Side-chain choices for a minibinder against a clostridial N-acetyltransferase

An exposed strand edge poses an awkward chemical problem. Its backbone offers hydrogen bonds, but water already satisfies them, so a binder that pairs with it must also suit the surrounding mix of greasy and charged side chains. That is the situation on this target, an N-acetyltransferase from Clostridia.

Target sequence: MHFENTPCIETERLRLRRFTEDDLGAAFRIFSDLTVNTYLPWYPAKDSEQTRAILEERFFQVYRQPRGYSYAICLKTDDIPIGYIHASTEEHHDFGYGLLPAFWHRGIVTEAGKALIEQLKQDDFRFITATHDVNNPRSGKVMRRLGMRYRYSYKEQWQPKNFPVTFRMYQLNFDGRDQNVYRKYWDLSAVRFIEDFDKTE

Starting 83-residue minibinder: GAIITPGQRGDHPAFNVRLPSGLRTQFVLLLEKPGEVTFIIYFIDDPKRRITMVLQAPEDPTDADIRANAEEVADVVEQVDRS

Structure prediction before any mutation:
């Protein structure tokens, strides 16, 4: 079976497509924004050369692989990237996204996420996972709107060793086997826990 | 910081913990597996709410080890309660 790498997906308002070199300006706005990047493991871009390095490492290299799902989120009206969304082909199937703050509260990440999830189902993914810093509950809200279920929380030590981060892990199983939970983050963490919280849309 | 005092729940040792936020909690100690310390966190003013926390620990943790774990648990509970 042949899987196109990062096939273009269109929704009501959005075009999900590969980043290109012509997107450097829009990519700089996304990857330099302090709000977008506060709770992410990489440093915000300071200039176009750092932006180009991020595009190469996180997007262009993926497009050279047999499979990949690394998207610019664009409005159909101008085809200019306003964010990104991706799913990893590694065993964790990490599902992640970012969106410029000017476009929040319009259902854009949920619309993009639902469309990508349908593509992943067609391409025989069995599940996806997503994690967020507990201090960024907005990301958890999007995960719940996409139908992902909270599974556990864990602490991770960042390098240098004095920067602990607490994550919530969510998972969506496409095969209805809700007992199947990706456990590697739990197993590797010195502190892991189950929260009983009732956060609904 | 948190105010942590010895306590008990049924036959299980516990800590009574007042978080900096003012929340009143009880951390009930369970030592079911070697190498793990488990706390069940009860919220005194919200008895339906519960957290189960599992910490990696020495196989035979000392009282000092368990107290340090309770202090770490208090920090985590305070953090996640705000989020």

The binder's fifth strand pairs with the target backbone from A190 to D196, while its helix and tail lie across the target's F193 and V134. All structures and binding changes here come from computation, and none has been checked by measurement.

The predicted interface for S83N is likely better than that of the starting design. At the binder's tail, serine rests against the target's V134 and hydrogen bonds to R168. Asparagine keeps the V134 contact, holds R168 through its backbone and adds a hydrogen bond to N135, so the amide's extra reach probably helps. This design becomes the running best.

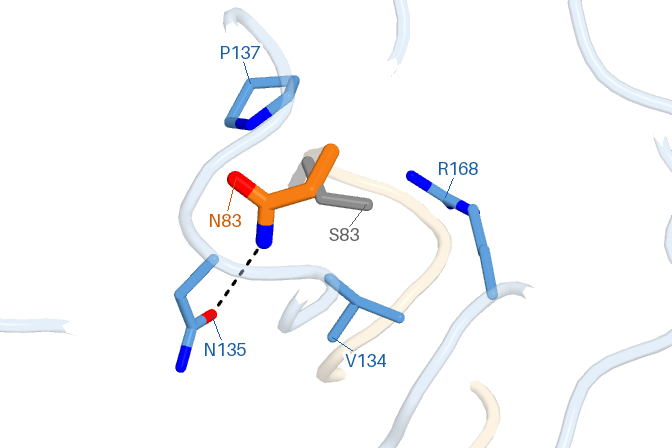
S83N with the old side chain in gray, the new one in orange and target residues V134, N135, P137 and R168 in blue. These views use one predicted model apiece and draw its polar contacts as dashes; a bond that most other predictions lack is treated as absent in the text.

So here's the deal with V54S: it is predicted to bind worse. Valine on the binder's pairing strand lies against the target's W186 and R192. Serine keeps the backbone pairing with R192 but loses a further hydrogen bond and both packing contacts, presumably because it is too small to cover that surface. Valine stays.

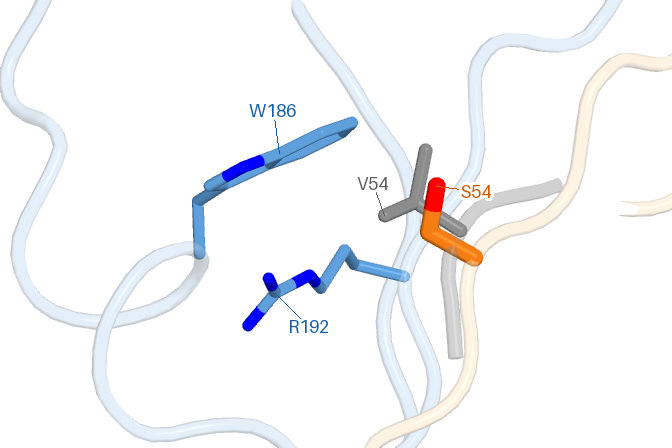
V54S beside target residues W186 and R192.

The K48R variant is expected to bind about as well as the running best. Either side chain on this binder loop only grazes the target's D196, and the charge is unchanged. The mutation is not kept.

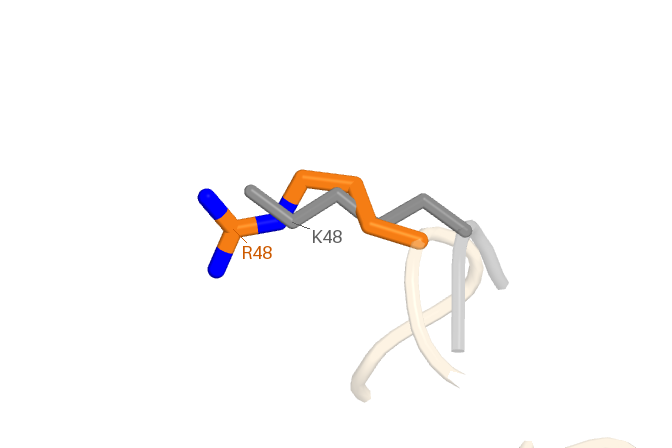
K48R, with no target residue near enough to draw.

With V54E, Q56M and E72Q together, the modelled interface is about equal to that of the running best. On the binder strand, E54 trades packing for a salt bridge to the target's R192, while M56 keeps the contacts with target A190 but loses a hydrogen bond to the S189 backbone. On the helix, Q72 gives up the salt bridge to target K155. Gains and losses may cancel, and none of the three carries forward.

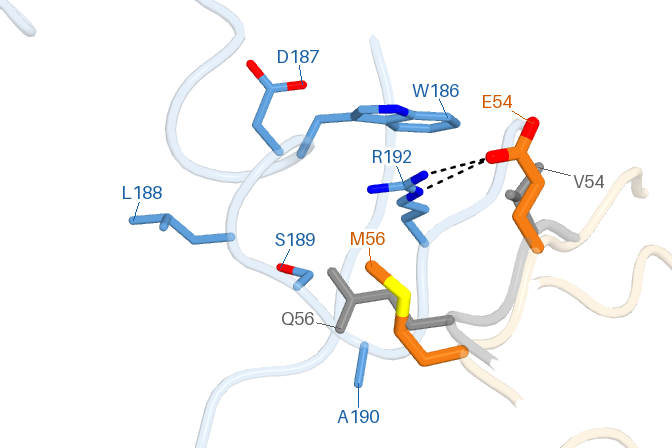
V54E and Q56M with target residues including W186, S189, A190 and R192.

Here's the deal with I51R: predicted binding is far worse. Isoleucine on the binder strand sits against the target's F193, and with arginine there is no reliable bound arrangement. A likely reason is the cost of putting a long, charged group into a hydrophobic contact. Isoleucine stays.

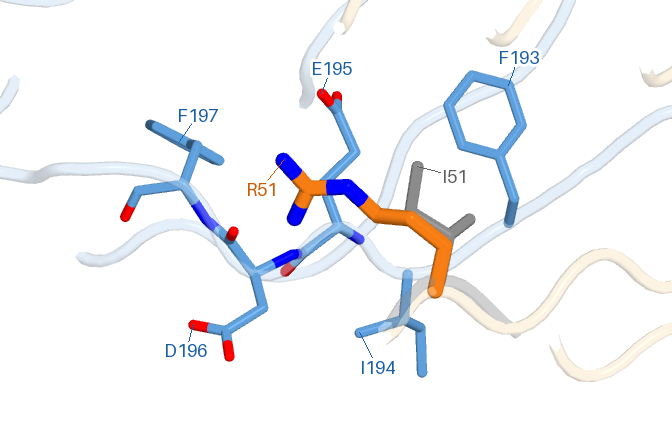
I51R laid onto the earlier design's pose, beside target residues F193 through F197.

The V54Q variant is computed to bind much like the running best. Glutamine loses valine's packing but keeps the strand pairing and hydrogen bonds to the target's R192. Set beside serine and glutamate, this suggests that a polar residue is tolerated if it can reach the arginine. Valine is retained.

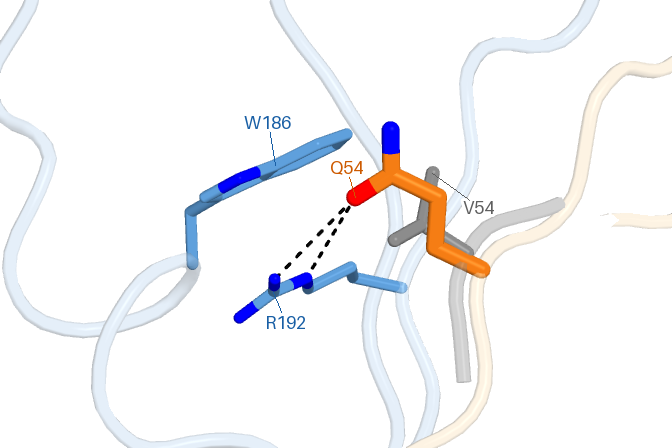
V54Q beside target residues W186 and R192.

For V80L, the predicted interface is worse than that of the running best. Both residues on the binder helix touch the target's V134, F193 and E195, but with leucine the backbone hydrogen bonds from binder positions 80 and 83 to target R168 disappear. The extra bulk may nudge the helix end away, and the mutation is dropped.

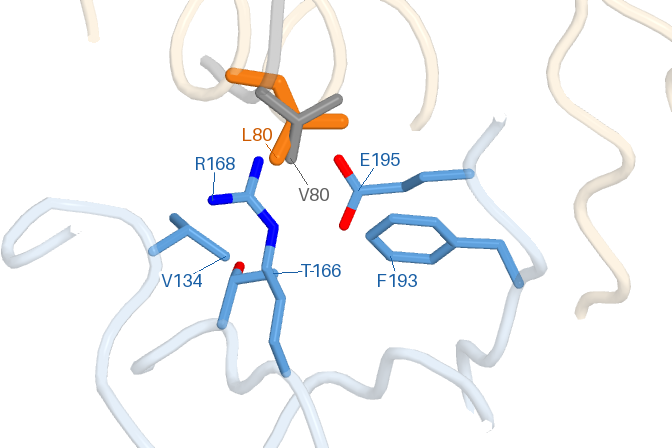
V80L among target residues V134, T166, R168, F193 and E195.

Take M53Q, Q56T and Q79Y together: this design is predicted to bind far worse. Beforehand, binder M53 contacts target F193, binder Q56 engages S189 and A190, and binder Q79 meets V134 and T166. The variant cannot be placed on the target with confidence, so there are no new contacts to read, and this design alone cannot assign blame. All three are discarded.

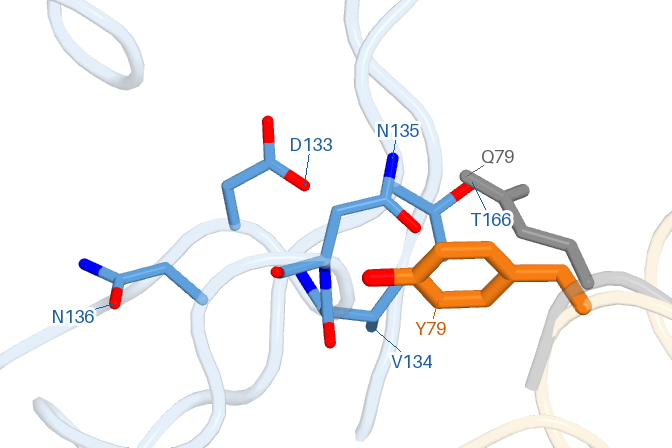
Q79Y laid onto the earlier design's pose, near target residues including V134, N135 and T166.

The Q79L variant is a stronger predicted binder than the running best. Leucine on the binder helix keeps the contact with target V134 and gives up glutamine's hydrogen bond to T166, while binder Q56 loses its bond to target S189. A nonpolar partner for V134 seems to be worth more than those bonds, for which water can compete. Q79L joins S83N in the running best.

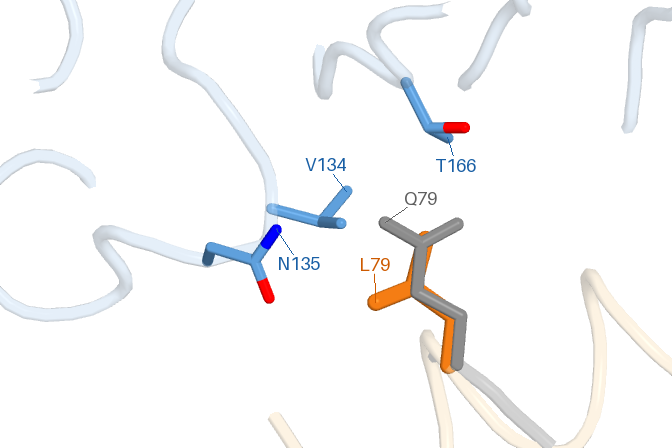
Q79L beside target residues V134, N135 and T166.

The computed interface for M53Y is far worse than that of the running best. Methionine on the binder strand fits against the target's V191 and F193, whereas tyrosine yields no trustworthy complex. A rigid ring with a hydroxyl probably cannot fit where the flexible chain does. Methionine stays.

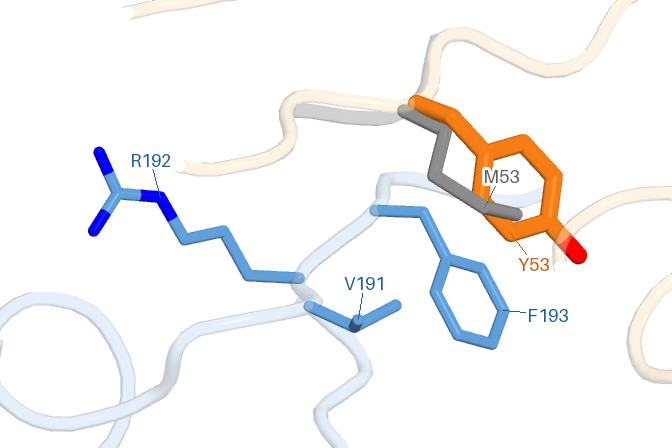
M53Y with target residues V191, R192 and F193.

So here's the deal with L79T: it is expected to bind worse. Leucine packs against the target's V134, but threonine only brushes V134 and N135. Binder V80 picks up a V134 contact, apparently too little to make up for the shorter, more polar side chain. Leucine is kept.

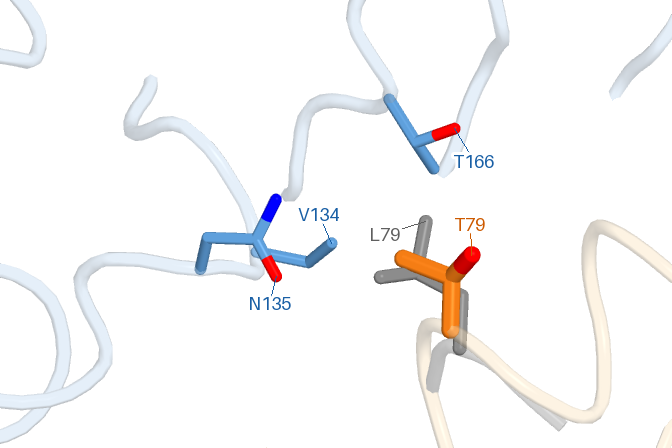
L79T beside target residues V134, N135 and T166.

The R50H variant is essentially no different from the running best in predicted binding. Arginine on the binder strand pairs with the backbone of target D196, while histidine only skims I194, E195 and D196. The contacts don't explain why losing that bond costs so little. Arginine remains.

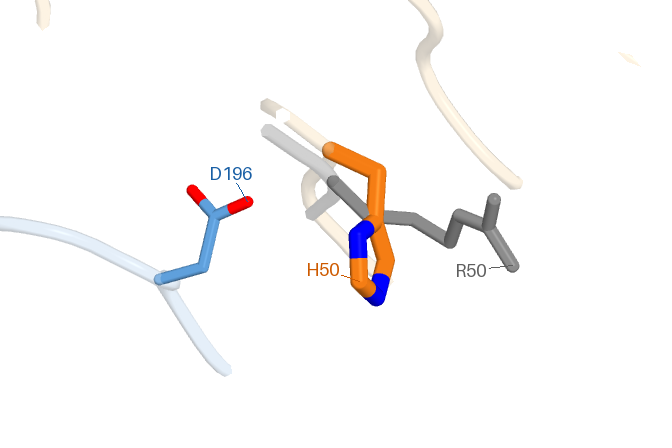
R50H beside target residue D196.

For V76M, the modelled interface is likely worse than that of the running best. Valine on the binder helix rests on the target's F193, and methionine keeps that contact while also reaching T166. The contacts alone don't explain the decline, though pinning down a flexible side chain may carry a cost. Valine stays.

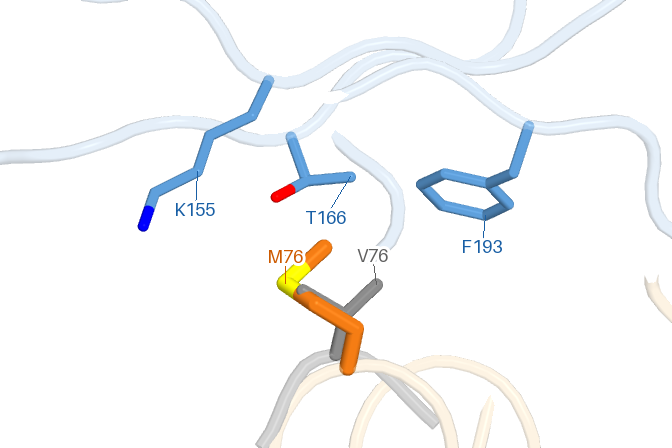
V76M with target residues K155, T166 and F193.

As for L79Y, it is predicted to bind far worse. Tyrosine keeps leucine's contact with target V134, adds T166 and hydrogen bonds to N135. Elsewhere, however, binder M53 and L55 come off target V191, and binder N83 loses its bond to target R168. The large ring seems to gain local contacts by shifting the rest of the binder, and it is not kept.

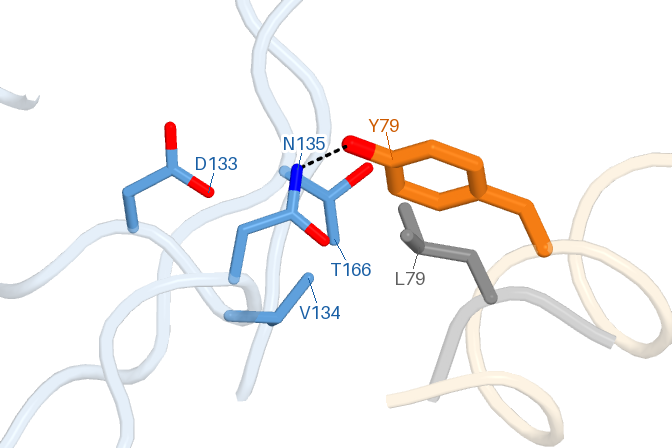
L79Y among target residues D133, V134, N135 and T166.

The N83V variant is a weaker predicted binder than the running best. Valine at the binder's tail touches the target's V134 and N135 but lacks asparagine's hydrogen bonds to N135 and R168. Binder Q56 regains its bond to target S189, while binder M53 loses target V191. The tail appears to need polar contacts, and asparagine stays.

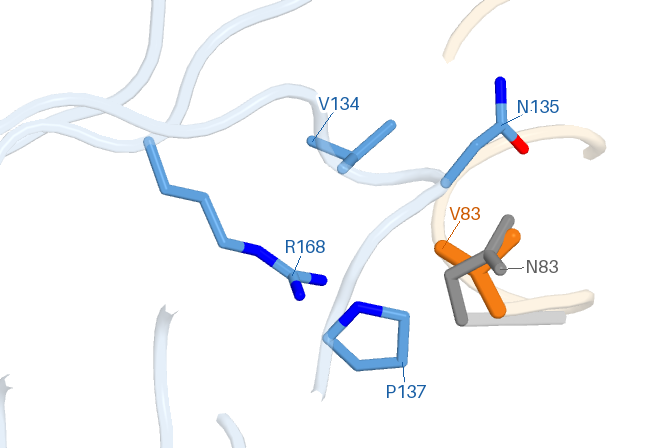
N83V with target residues V134, N135, P137 and R168.

The computed interface for D11E is about equal to that of the running best. Neither acid on this binder loop makes a lasting contact with the target, so an extra methylene has little to act on. Aspartate remains.

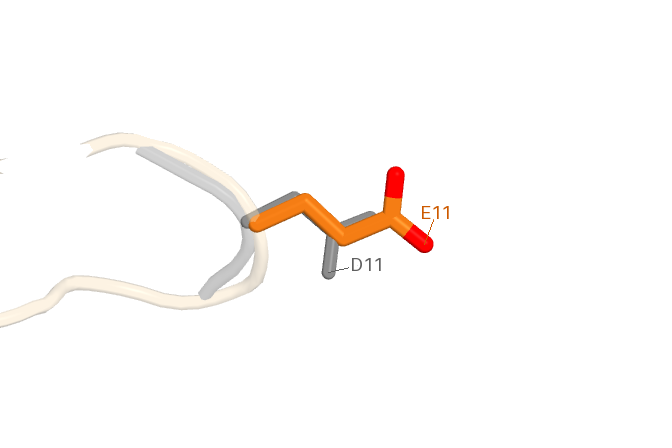
D11E, with no target residue near enough to draw.

Here's the deal with Q56D: it is predicted to bind better. Aspartate on the binder strand preserves the backbone pairing and packing with target A190 and adds a salt bridge to R192, which already pairs with binder E36. That attraction plausibly outweighs the loss of binder M53's contact with target V191. Q56D is carried forward.

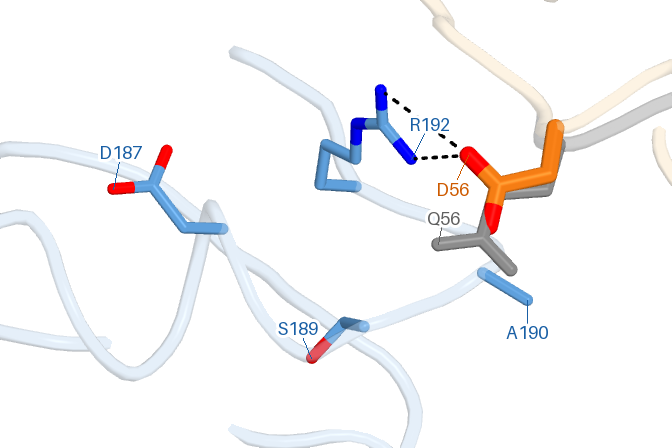
Q56D beside target residues D187, S189, A190 and R192.

The variant combining T5E, V73A and R82A is a stronger predicted binder than the running best. Position 5 is on the binder's first strand and the others are on its helix, and none steadily contacts the target before or after. Binder M53 does regain target V191. Altered helix seating or a more negative charge could contribute, but no single mutation can be credited. All three are kept.

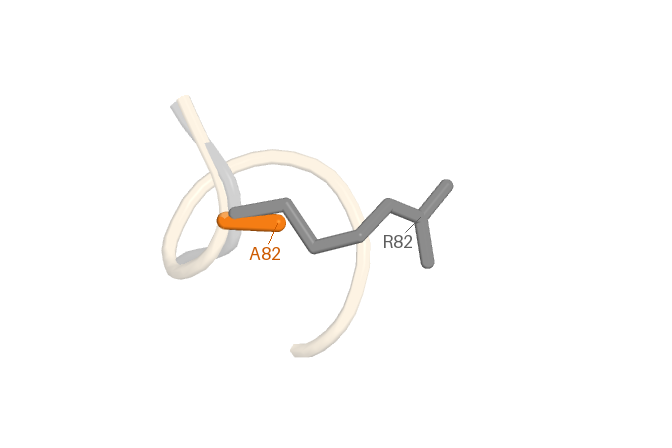
R82A, with no target residue near enough to draw.

The best design overall carries T5E, Q56D, V73A, Q79L, R82A and S83N. It is predicted to bind far better than the start, with a confidently modelled interface.

Final sequence: GAIIEPGQRGDHPAFNVRLPSGLRTQFVLLLEKPGEVTFIIYFIDDPKRRITMVLDAPEDPTDADIRANAEEAADVVELVDAN

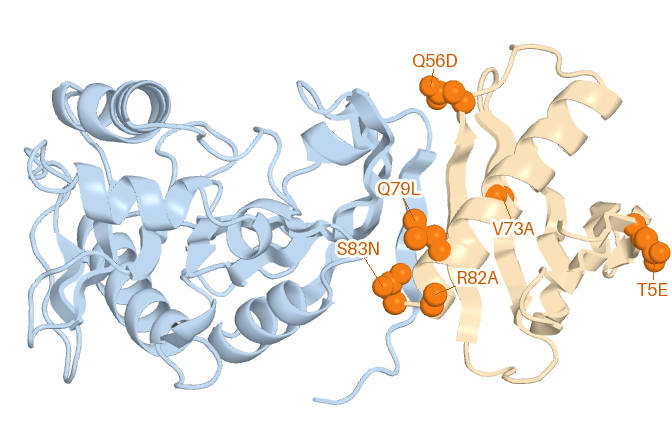
The whole final complex, with the target in pale blue, the binder in pale orange and side chains that differ from the start as orange spheres.

The predictions favor a binder strand that pairs with the target backbone through positions 50, 52, 54 and 56, backed by nonpolar I51, M53, L55, V76 and V80 over the target's V191 and F193. Around that core, acids at binder positions 36 and 56 meet target R192, and another at 72 meets target K155. Binder position 54 suits valine or a polar side chain long enough to engage target R192. Near the target's V134, the preferred binder residues are a medium-sized hydrophobe, leucine, at 79 and a hydrogen-bonding asparagine at 83.

On the binder, the predictions argue most strongly against arginine at 51 and tyrosine at 53 or 79. They also disfavor longer side chains at 76 and 80, small polar ones at 54 and 79, and valine at 83.